# Side-chain swaps in a nanobody against a flagellar protein

The target is a flagellar protein from the Bacteroidota/Chlorobiota group.

Target sequence: MILVTKIDGQKIVINAEEIETIEIGPNSVISLRSGKKFLVKETYEEITNLVIEYKKKLHHLLPKIEDHQD

Starting nanobody, numbered sequentially: QVQLQESGGGLVQAGGSLRLSCTASGRLDRIYYMGWFRQAPGKDREFVAAIFWRDNSTDNAGSVKGRFTISRDNAKNTVYLQMNSLKPEDTAVYYCAAGEGRSRGFSRGKYYWGQGTQVTVSS

Backbone model:
């Protein structure tokens, strides 16, 4: 889940896994797999960073699998 | 390279309706979306609604959801804003905008703006 700011200032949380495309314009356009589109204040770089940070948090919560067992 | 011409503003009583039009001309092949912003005296310009060029889906500001409908004439380069149930707080200069996509590098595209049309809602 990532937090983005719609162009009207409303904050929404979206499932990062549902993002299909991000169109680059004067405002970013997020297209979801559902067909829903909206304008956001975040740049594509900022959205990408939010997704990366989400994935880092998810990786941290997973049970650790040790590659080198005794 | 894109010119926008608004029309349809005016004076209307609260509860009334107006329909704004915006006709685009020039080089339109890179336009991703068109829409409306508004600016009341002493306030920042704020988003109202947009229609996405590729699939005609729409995005509305929460403040106008259910009252304003953006649409597009398929035969023209014209976008409409149907404003119903108007309130005095809708009083503003309404600007048509077109969002041009970026085709080179990672720099953002730009907005083209119309001259604005005054909407005044009396109580």
């Amino acid at each position: 889940m990532i937090l983005v700011t719609k162009i009207d200032g409303q904050k929404i949380v979206i499932n990062a896994e549902e993002i299909e495309t991000i169109e680059i314009g004067p405002n970013s356009v997020i297209s979801l797999r559902s067909g829903k589109k909206f304008l956001v204040k975040e740049t594509y770089e900022e959205i990408t960073n939010l997704v990366i940070e989400y994935k880092k948090k998810l990786h941290h919560l997973l049970p650790k699998i040790e590659d080198h067992q005794d | 390279q894109v010119q926008l011409q608004e029309s349809g503003g005016g004076l209307v009583q609260a509860g009334g309706s107006l329909r704004l039009s915006c006709t685009a001309s020039g080089r339109l092949d890179r336009i991703y979306y068109m829409g409306w912003f508004r600016q009341a005296p002493g306030k920042d310009r704020e988003f109202v609604a947009a229609i996405f060029w590729r699939d005609n889906s729409t995005d509305n500001a929460g403040s106008v959801k259910g009252r304003f409908t953006i649409s597009r004439d398929n035969a023209k380069n014209t976008v409409y804003l149907q404003m119903n149930s108007l309130k005095p707080e809708d009083t503003a200069v309404y600007y048509c905008a077109a969002g041009e996509g970026r085709s080179r590098g990672f720099s953002r595209g730009k907005y083209y703006w119309g001259q604005g049309t005054q909407v005044t809602v009396s109580s």

All structures and binding effects here are model predictions, not experimental findings.

1. The predicted affinity conferred by Asp55Tyr, Arg108His and Gly109Met falls far below that of the reference, our starting nanobody. In the reference, CDR2's Asp55 forms a salt bridge with target Lys37, and CDR3's Arg108 rests against target Thr43. Tyrosine cannot supply that negative charge, but the variant docks too uncertainly for us to single out a cause.

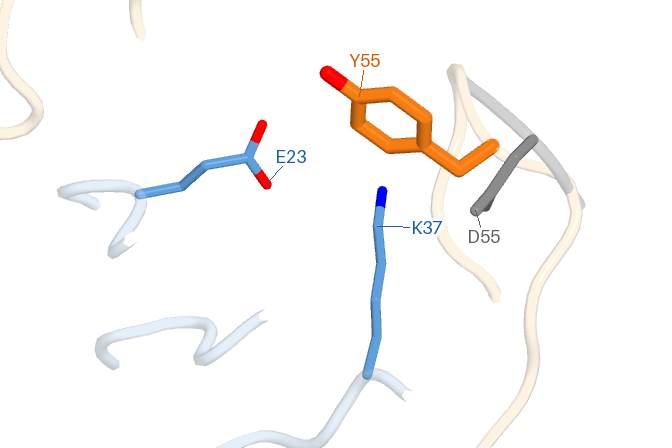
Asp55Tyr near target Glu23 and Lys37, overlaid on the reference pose, with the old side chain gray, the new one orange and target residues blue. The close-ups each come from a single predicted structure, whose polar contacts are dashed; the text counts only contacts that most of the models share.

2. The binder bearing Tyr32Trp, Arg102Trp and Gly109Phe is predicted to stick far worse than the reference. CDR1's Tyr32 originally lies against target Glu23, while Arg102 and Gly109 sit by the target's Ile24–Pro26 loop. The added aromatic bulk may crowd this region, though no dependable pose emerges to check that.

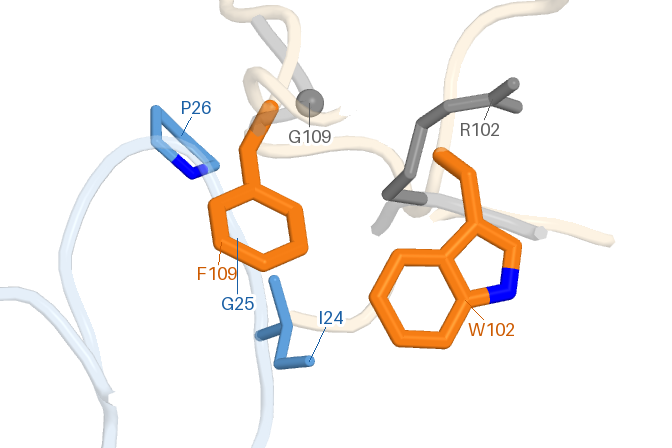
Arg102Trp and Gly109Phe beside target Ile24, Gly25 and Pro26, overlaid on the reference pose.

3. With Phe52Trp, Arg102Pro and Ser107Gly in place, predicted engagement is far poorer than the reference's. The model cannot place this variant reliably. Phe52 normally nestles among target Val29, Lys37, Phe38 and Leu39, where a larger ring could fit less well. Proline also lacks an amide hydrogen, which may disrupt the backbone hydrogen bond between position 102 and target Ile24.

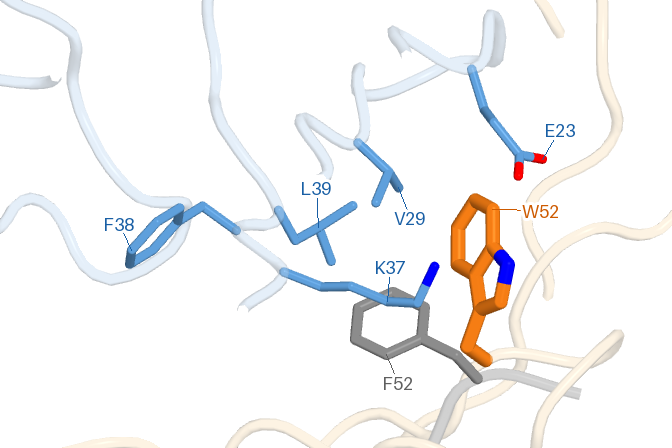
Phe52Trp with target Glu23, Val29, Lys37, Phe38 and Leu39.

4. Together, Arg102Thr, Gly109Leu and Tyr111Phe greatly weaken the predicted interaction. CDR3's Tyr111 leans on target Pro26 and hydrogen-bonds to target Asn27. Phenylalanine keeps the ring but drops the hydroxyl, a plausible cost, although the pose is uncertain and both other swaps also border this target loop.

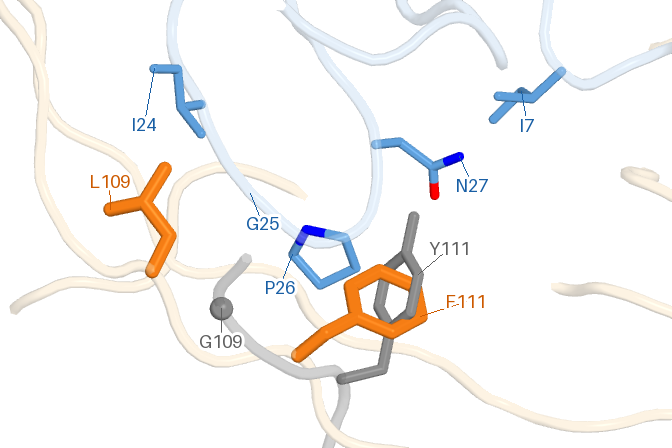
Tyr111Phe and Gly109Leu with target Ile7, Ile24, Gly25, Pro26 and Asn27.

5. The affinity expected from Ser107Met, Arg108Ser and Tyr111Leu trails the reference's by a wide margin. Ser107 has no consistent partner, but the other swaps shorten the side chain reaching target Thr43 and remove the phenol serving target Pro26 and Asn27. Either could matter; no trustworthy arrangement is found.

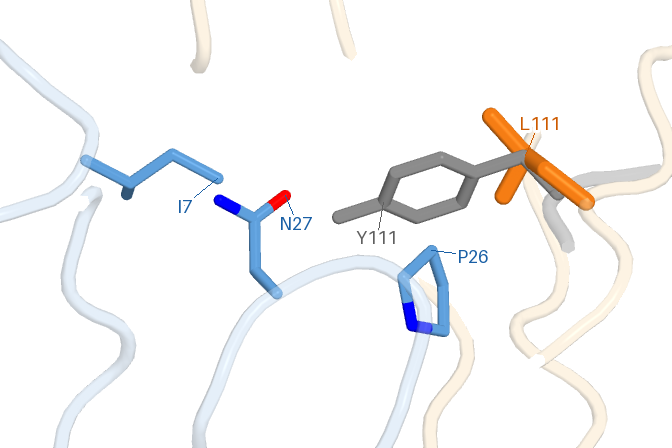
Tyr111Leu near target Ile7, Pro26 and Asn27, overlaid on the reference pose.

6. A binder carrying Tyr33Phe, Thr58Ser and Tyr111Arg is modelled as holding on far worse than the reference. CDR1's Tyr33 ordinarily covers target Val29 and Leu39 and hydrogen-bonds to the target backbone at Asn27, whereas Thr58 merely grazes target Lys37. Replacing both tyrosines that bond to Asn27 may be why the docking becomes unreliable.

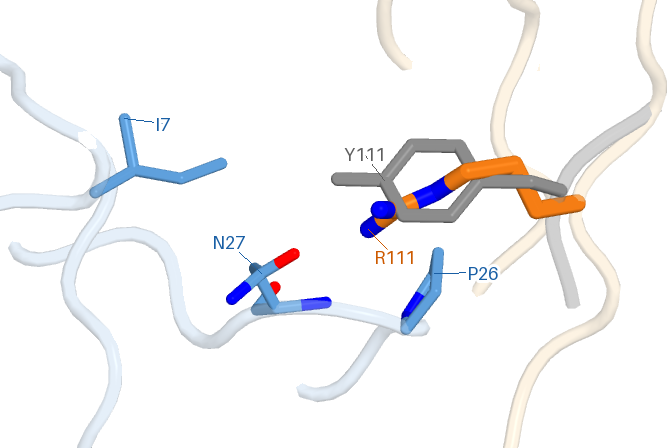
Tyr111Arg near target Ile7, Pro26 and Asn27, overlaid on the reference pose.

7. With Tyr32Arg, Phe52Val and Gly99Lys, the target is engaged far less well in the prediction. Arginine might in principle pair with target Glu23, but no settled pose supports that. Valine probably underfills the site of Phe52, and lysine puts a long, charged chain where CDR3's Gly99 skims target Pro26.

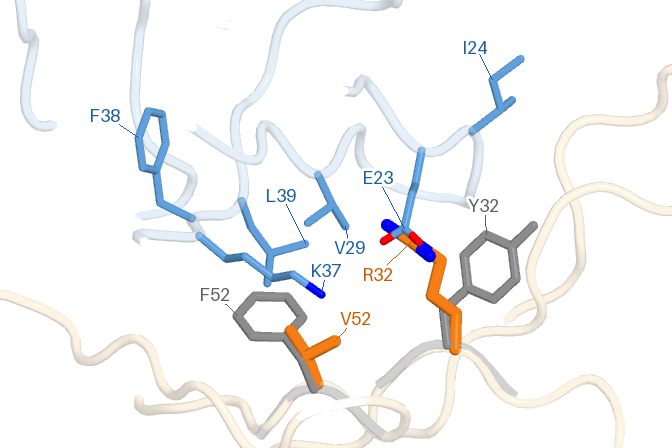
Phe52Val and Tyr32Arg with target Glu23, Ile24, Val29 and Lys37–Leu39, overlaid on the reference pose.

8. The net effect of Arg54Ser, Gly101Pro and Phe106Gly is to leave the predicted interaction about where it was. Serine removes a positive charge near target Lys37, proline brushes target Ile24 and Gly25 as glycine did, and position 106 still has no steady partner. The binder's Tyr32 and Ala61 gain contact with target Val29 and Asp8, respectively, to no evident advantage. The starting nanobody remains the reference.

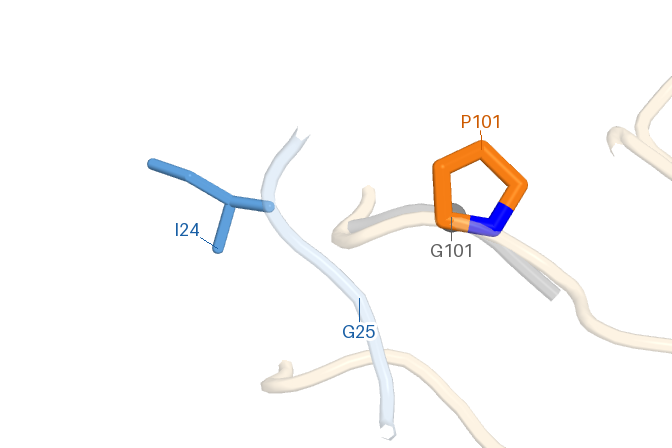
Gly101Pro beside target Ile24 and Gly25.

9. The computed affinity with Tyr32Lys, Tyr33Met and Ser57Phe is lower than the reference's. Methionine is hydrophobic enough for target Val29 and Leu39, but is a poor substitute for tyrosine's hydrogen bond to target Asn27. Phenylalanine adds bulk where Ser57 skirts target Lys37. With the pose unresolved, these remain only suspects.

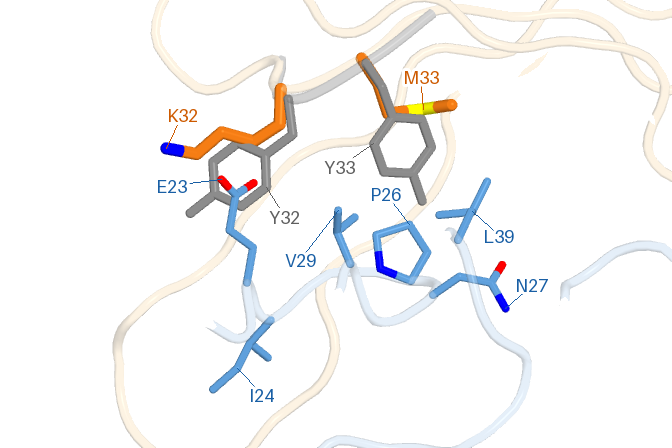
Tyr33Met and Tyr32Lys with target Glu23, Ile24, Pro26, Asn27, Val29 and Leu39.

10. The binder bearing Tyr32Leu, Gly101Pro and Arg102Gly is predicted to stick far better than the reference, and becomes the new reference. The contacts hardly explain it: Leu32 still meets target Glu23, Pro101 brushes target Ile24 and Gly25, and Gly102 keeps the backbone hydrogen bond to Ile24. Perhaps smaller side chains and a proline-stiffened CDR3 seat more easily. Pro101 also appeared in neutral variant 8, which hints at the other swaps without isolating either.

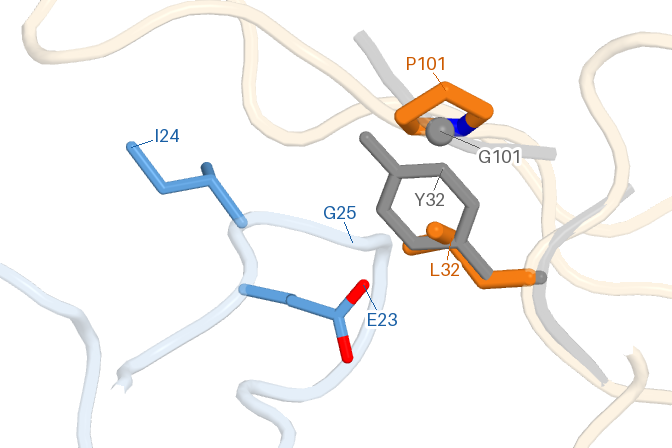
Tyr32Leu and Gly101Pro with target Glu23, Ile24 and Gly25.

11. With Leu28Ile, Arg54Ser and Ser103Lys in place, predicted engagement improves on the reference, and these swaps are carried forward too. Position 28 stays clear of the target, Ser54 now grazes target Lys37, and Lys103 touches target Ile24 as lightly as serine did. Leu32 gains contact with target Val29, while Asp55 loses its salt bridge to Lys37. Extra hydrophobic contact may help, but the cause is unclear.

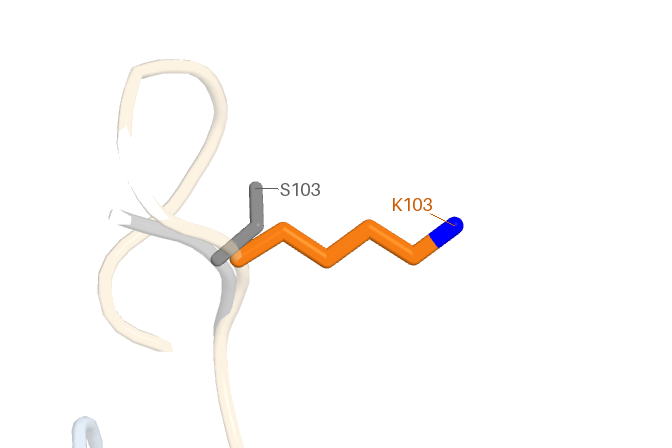
Ser103Lys, with no target residue close enough to be drawn.

12. The combination of Tyr33Arg, Asp59Asn and Gly102Arg sharply weakens the predicted interaction, and no credible pose remains. Arginine brings charge to the nonpolar patch of target Pro26, Val29 and Leu39 that Tyr33 covers. Asparagine neutralizes CDR2's Asp59, the salt-bridge partner of target Lys6, and position 102 regains its original bulk. Any of these could contribute.

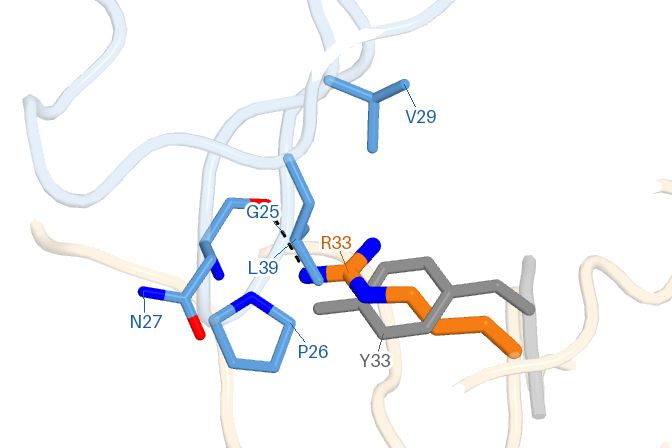
Tyr33Arg with target Gly25, Pro26, Asn27, Val29 and Leu39.

13. The predicted affinity conferred by Leu32Phe, Phe52Trp and Asp59Thr is far below the reference's. Both side chains flanking target Val29 grow, which may crowd it. Threonine also removes the carboxylate from a position that pairs with target Lys6, rests on Phe38 and hydrogen-bonds to the Leu39 backbone. The new placement is too doubtful to interpret.

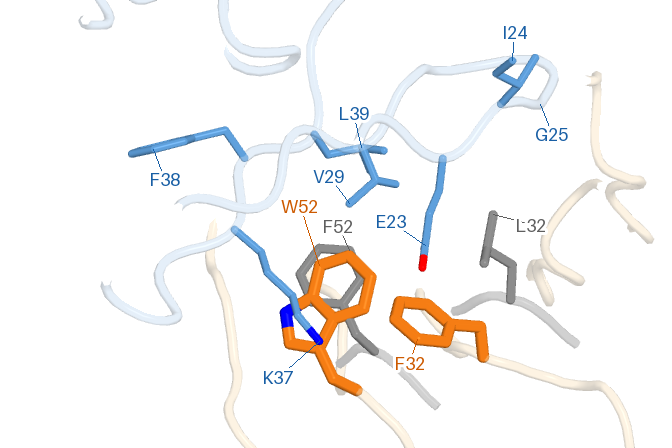
Phe52Trp and Leu32Phe with target Glu23–Gly25, Val29 and Lys37–Leu39.

14. A binder with Leu32Ile, Gly99His and Arg108His is expected to hold the target far worse than the reference. Isoleucine changes the branching against target Glu23 and Val29, while the histidines add bulk beside target Pro26 and shorten the reach toward target Thr43. Lacking a reliable pose, we cannot separate their effects.

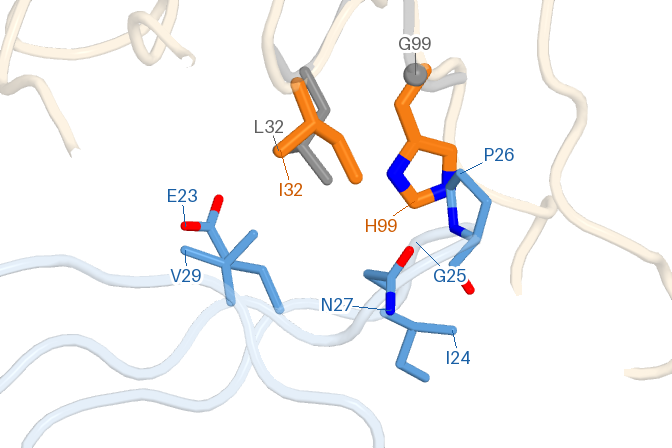
Leu32Ile and Gly99His with target Glu23–Asn27 and Val29, overlaid on the reference pose.

15. With Tyr33Val, Gly99Gln and Pro101Arg, modelled engagement falls far short of the reference's. Val33 retains target Leu39 but loses Pro26, Val29 and the Asn27 hydrogen bond. Gln99 takes up a bond to that backbone and lies along target Gly25–Asn27, while Arg101 only grazes target Ile24. Framework Phe47 releases Leu39, and Asp59 loses both target Phe38 and its bond to Leu39. The new loop contacts apparently cannot make up for these losses.

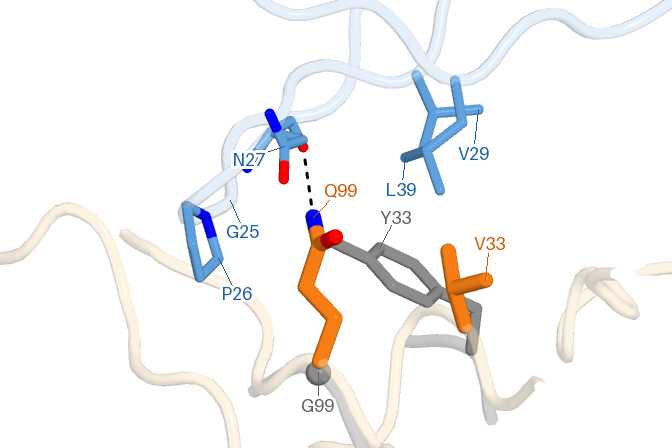
Tyr33Val and Gly99Gln with target Gly25, Pro26, Asn27, Val29 and Leu39.

16. Taken together, Phe52Glu, Ser57Gln and Gly109Arg weaken the predicted interaction considerably. Glutamate might seem a match for target Lys37, but Phe52 also covers the hydrophobic Val29, Phe38 and Leu39, where burying a carboxylate should be costly. The other swaps enlarge residues that only skim the target, and the model settles on no clear pose.

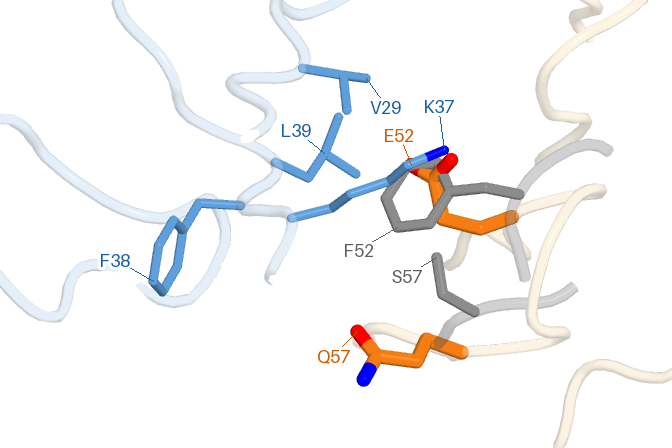
Phe52Glu and Ser57Gln with target Val29, Lys37, Phe38 and Leu39.

17. The affinity computed for Ser57Thr, Gly102Ala and Tyr111Asp lags far behind the reference's. Thr57 stays peripheral, and Ala102 keeps the backbone bond while adding contact with target Ile24. Asp111 still meets target Pro26 but loses Asn27, as does Tyr33. Leu32 and Arg104 also let go of target Val29 and Tyr44, respectively. These losses seem to outweigh new bonds from Ser54 and Asp55 to target Lys37.

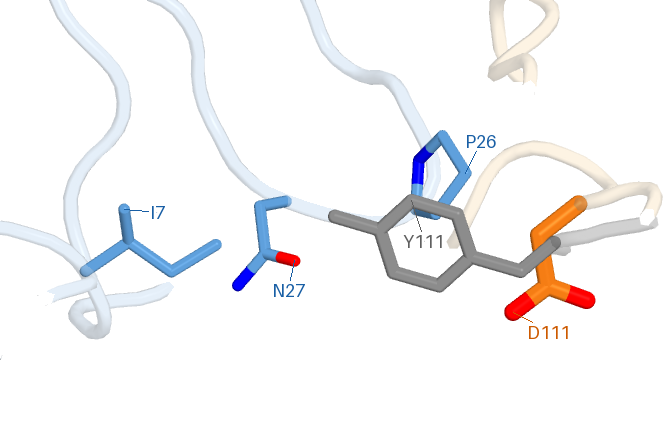
Tyr111Asp with target Ile7, Pro26 and Asn27.

18. The binder bearing Phe52Trp, Arg108His and Lys110Leu is predicted to stick far worse than the reference. Trp52 keeps phenylalanine's partners and Leu110 grazes target Pro26 as lysine did, but His108 leaves target Thr43. Asp59 loses its bond to target Leu39, and Leu32 loses target Val29, perhaps because the larger ring shifts the fit. Asp55 regains its salt bridge to target Lys37, though their nonpolar contact is lost.

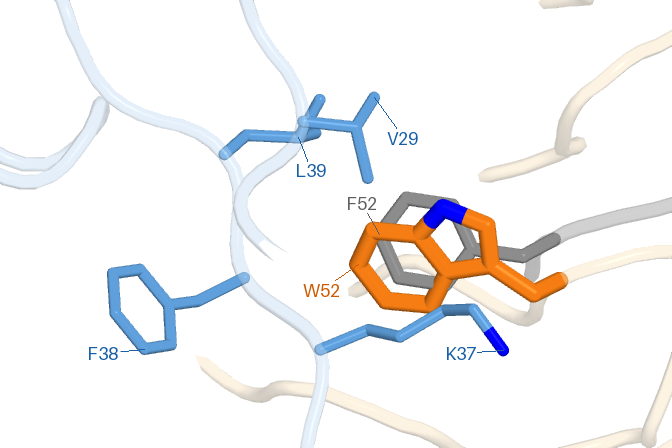
Phe52Trp with target Val29, Lys37, Phe38 and Leu39.

The best design is variant 11, carrying Leu28Ile, Tyr32Leu, Arg54Ser, Gly101Pro, Arg102Gly and Ser103Lys. It is predicted to bind far better than the starting nanobody, and its interface is modelled with confidence.

Final sequence: QVQLQESGGGLVQAGGSLRLSCTASGRIDRILYMGWFRQAPGKDREFVAAIFWSDNSTDNAGSVKGRFTISRDNAKNTVYLQMNSLKPEDTAVYYCAAGEPGKRGFSRGKYYWGQGTQVTVSS

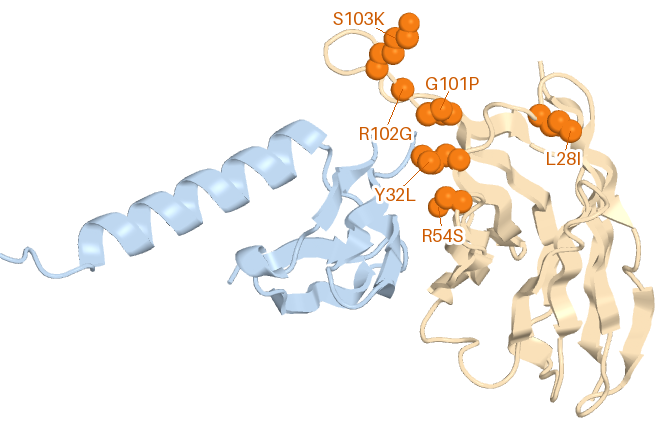
The final complex, with the target pale blue, the binder pale orange and side chains that differ from the start as orange spheres.

So what does this target want? The swaps all came in groups, so preferences at single positions are inferences. The predictions favor covering the target's Val29, Phe38 and Leu39 patch with phenylalanine at binder position 52 and tyrosine at 33, with leucine alongside at 32. They favor tyrosines at both 33 and 111, whose rings meet target Pro26 and whose hydroxyls can bond to Asn27, and aspartate at 59 for target Lys6 and the Leu39 backbone.

Position 102 bonds to target Ile24 through its backbone, and the best design has glycine there, next to Pro101. Arg104 and Arg108 offer long side chains to target Tyr44 and Thr43. Framework Phe37 and Phe47 cover target Ile7, and Gly62 bonds to target Asp8, though none of these was varied.

The predictions argue against charge or a change of size at 33 and 52, against replacing Asp59, Arg108 or Tyr111, and against enlarging Gly99 or Gly109 beside the target's loop. A salt bridge to target Lys37 appears dispensable, and is not worth pursuing at the expense of the hydrophobic patch or the hydrogen bonds to Asn27 and Leu39.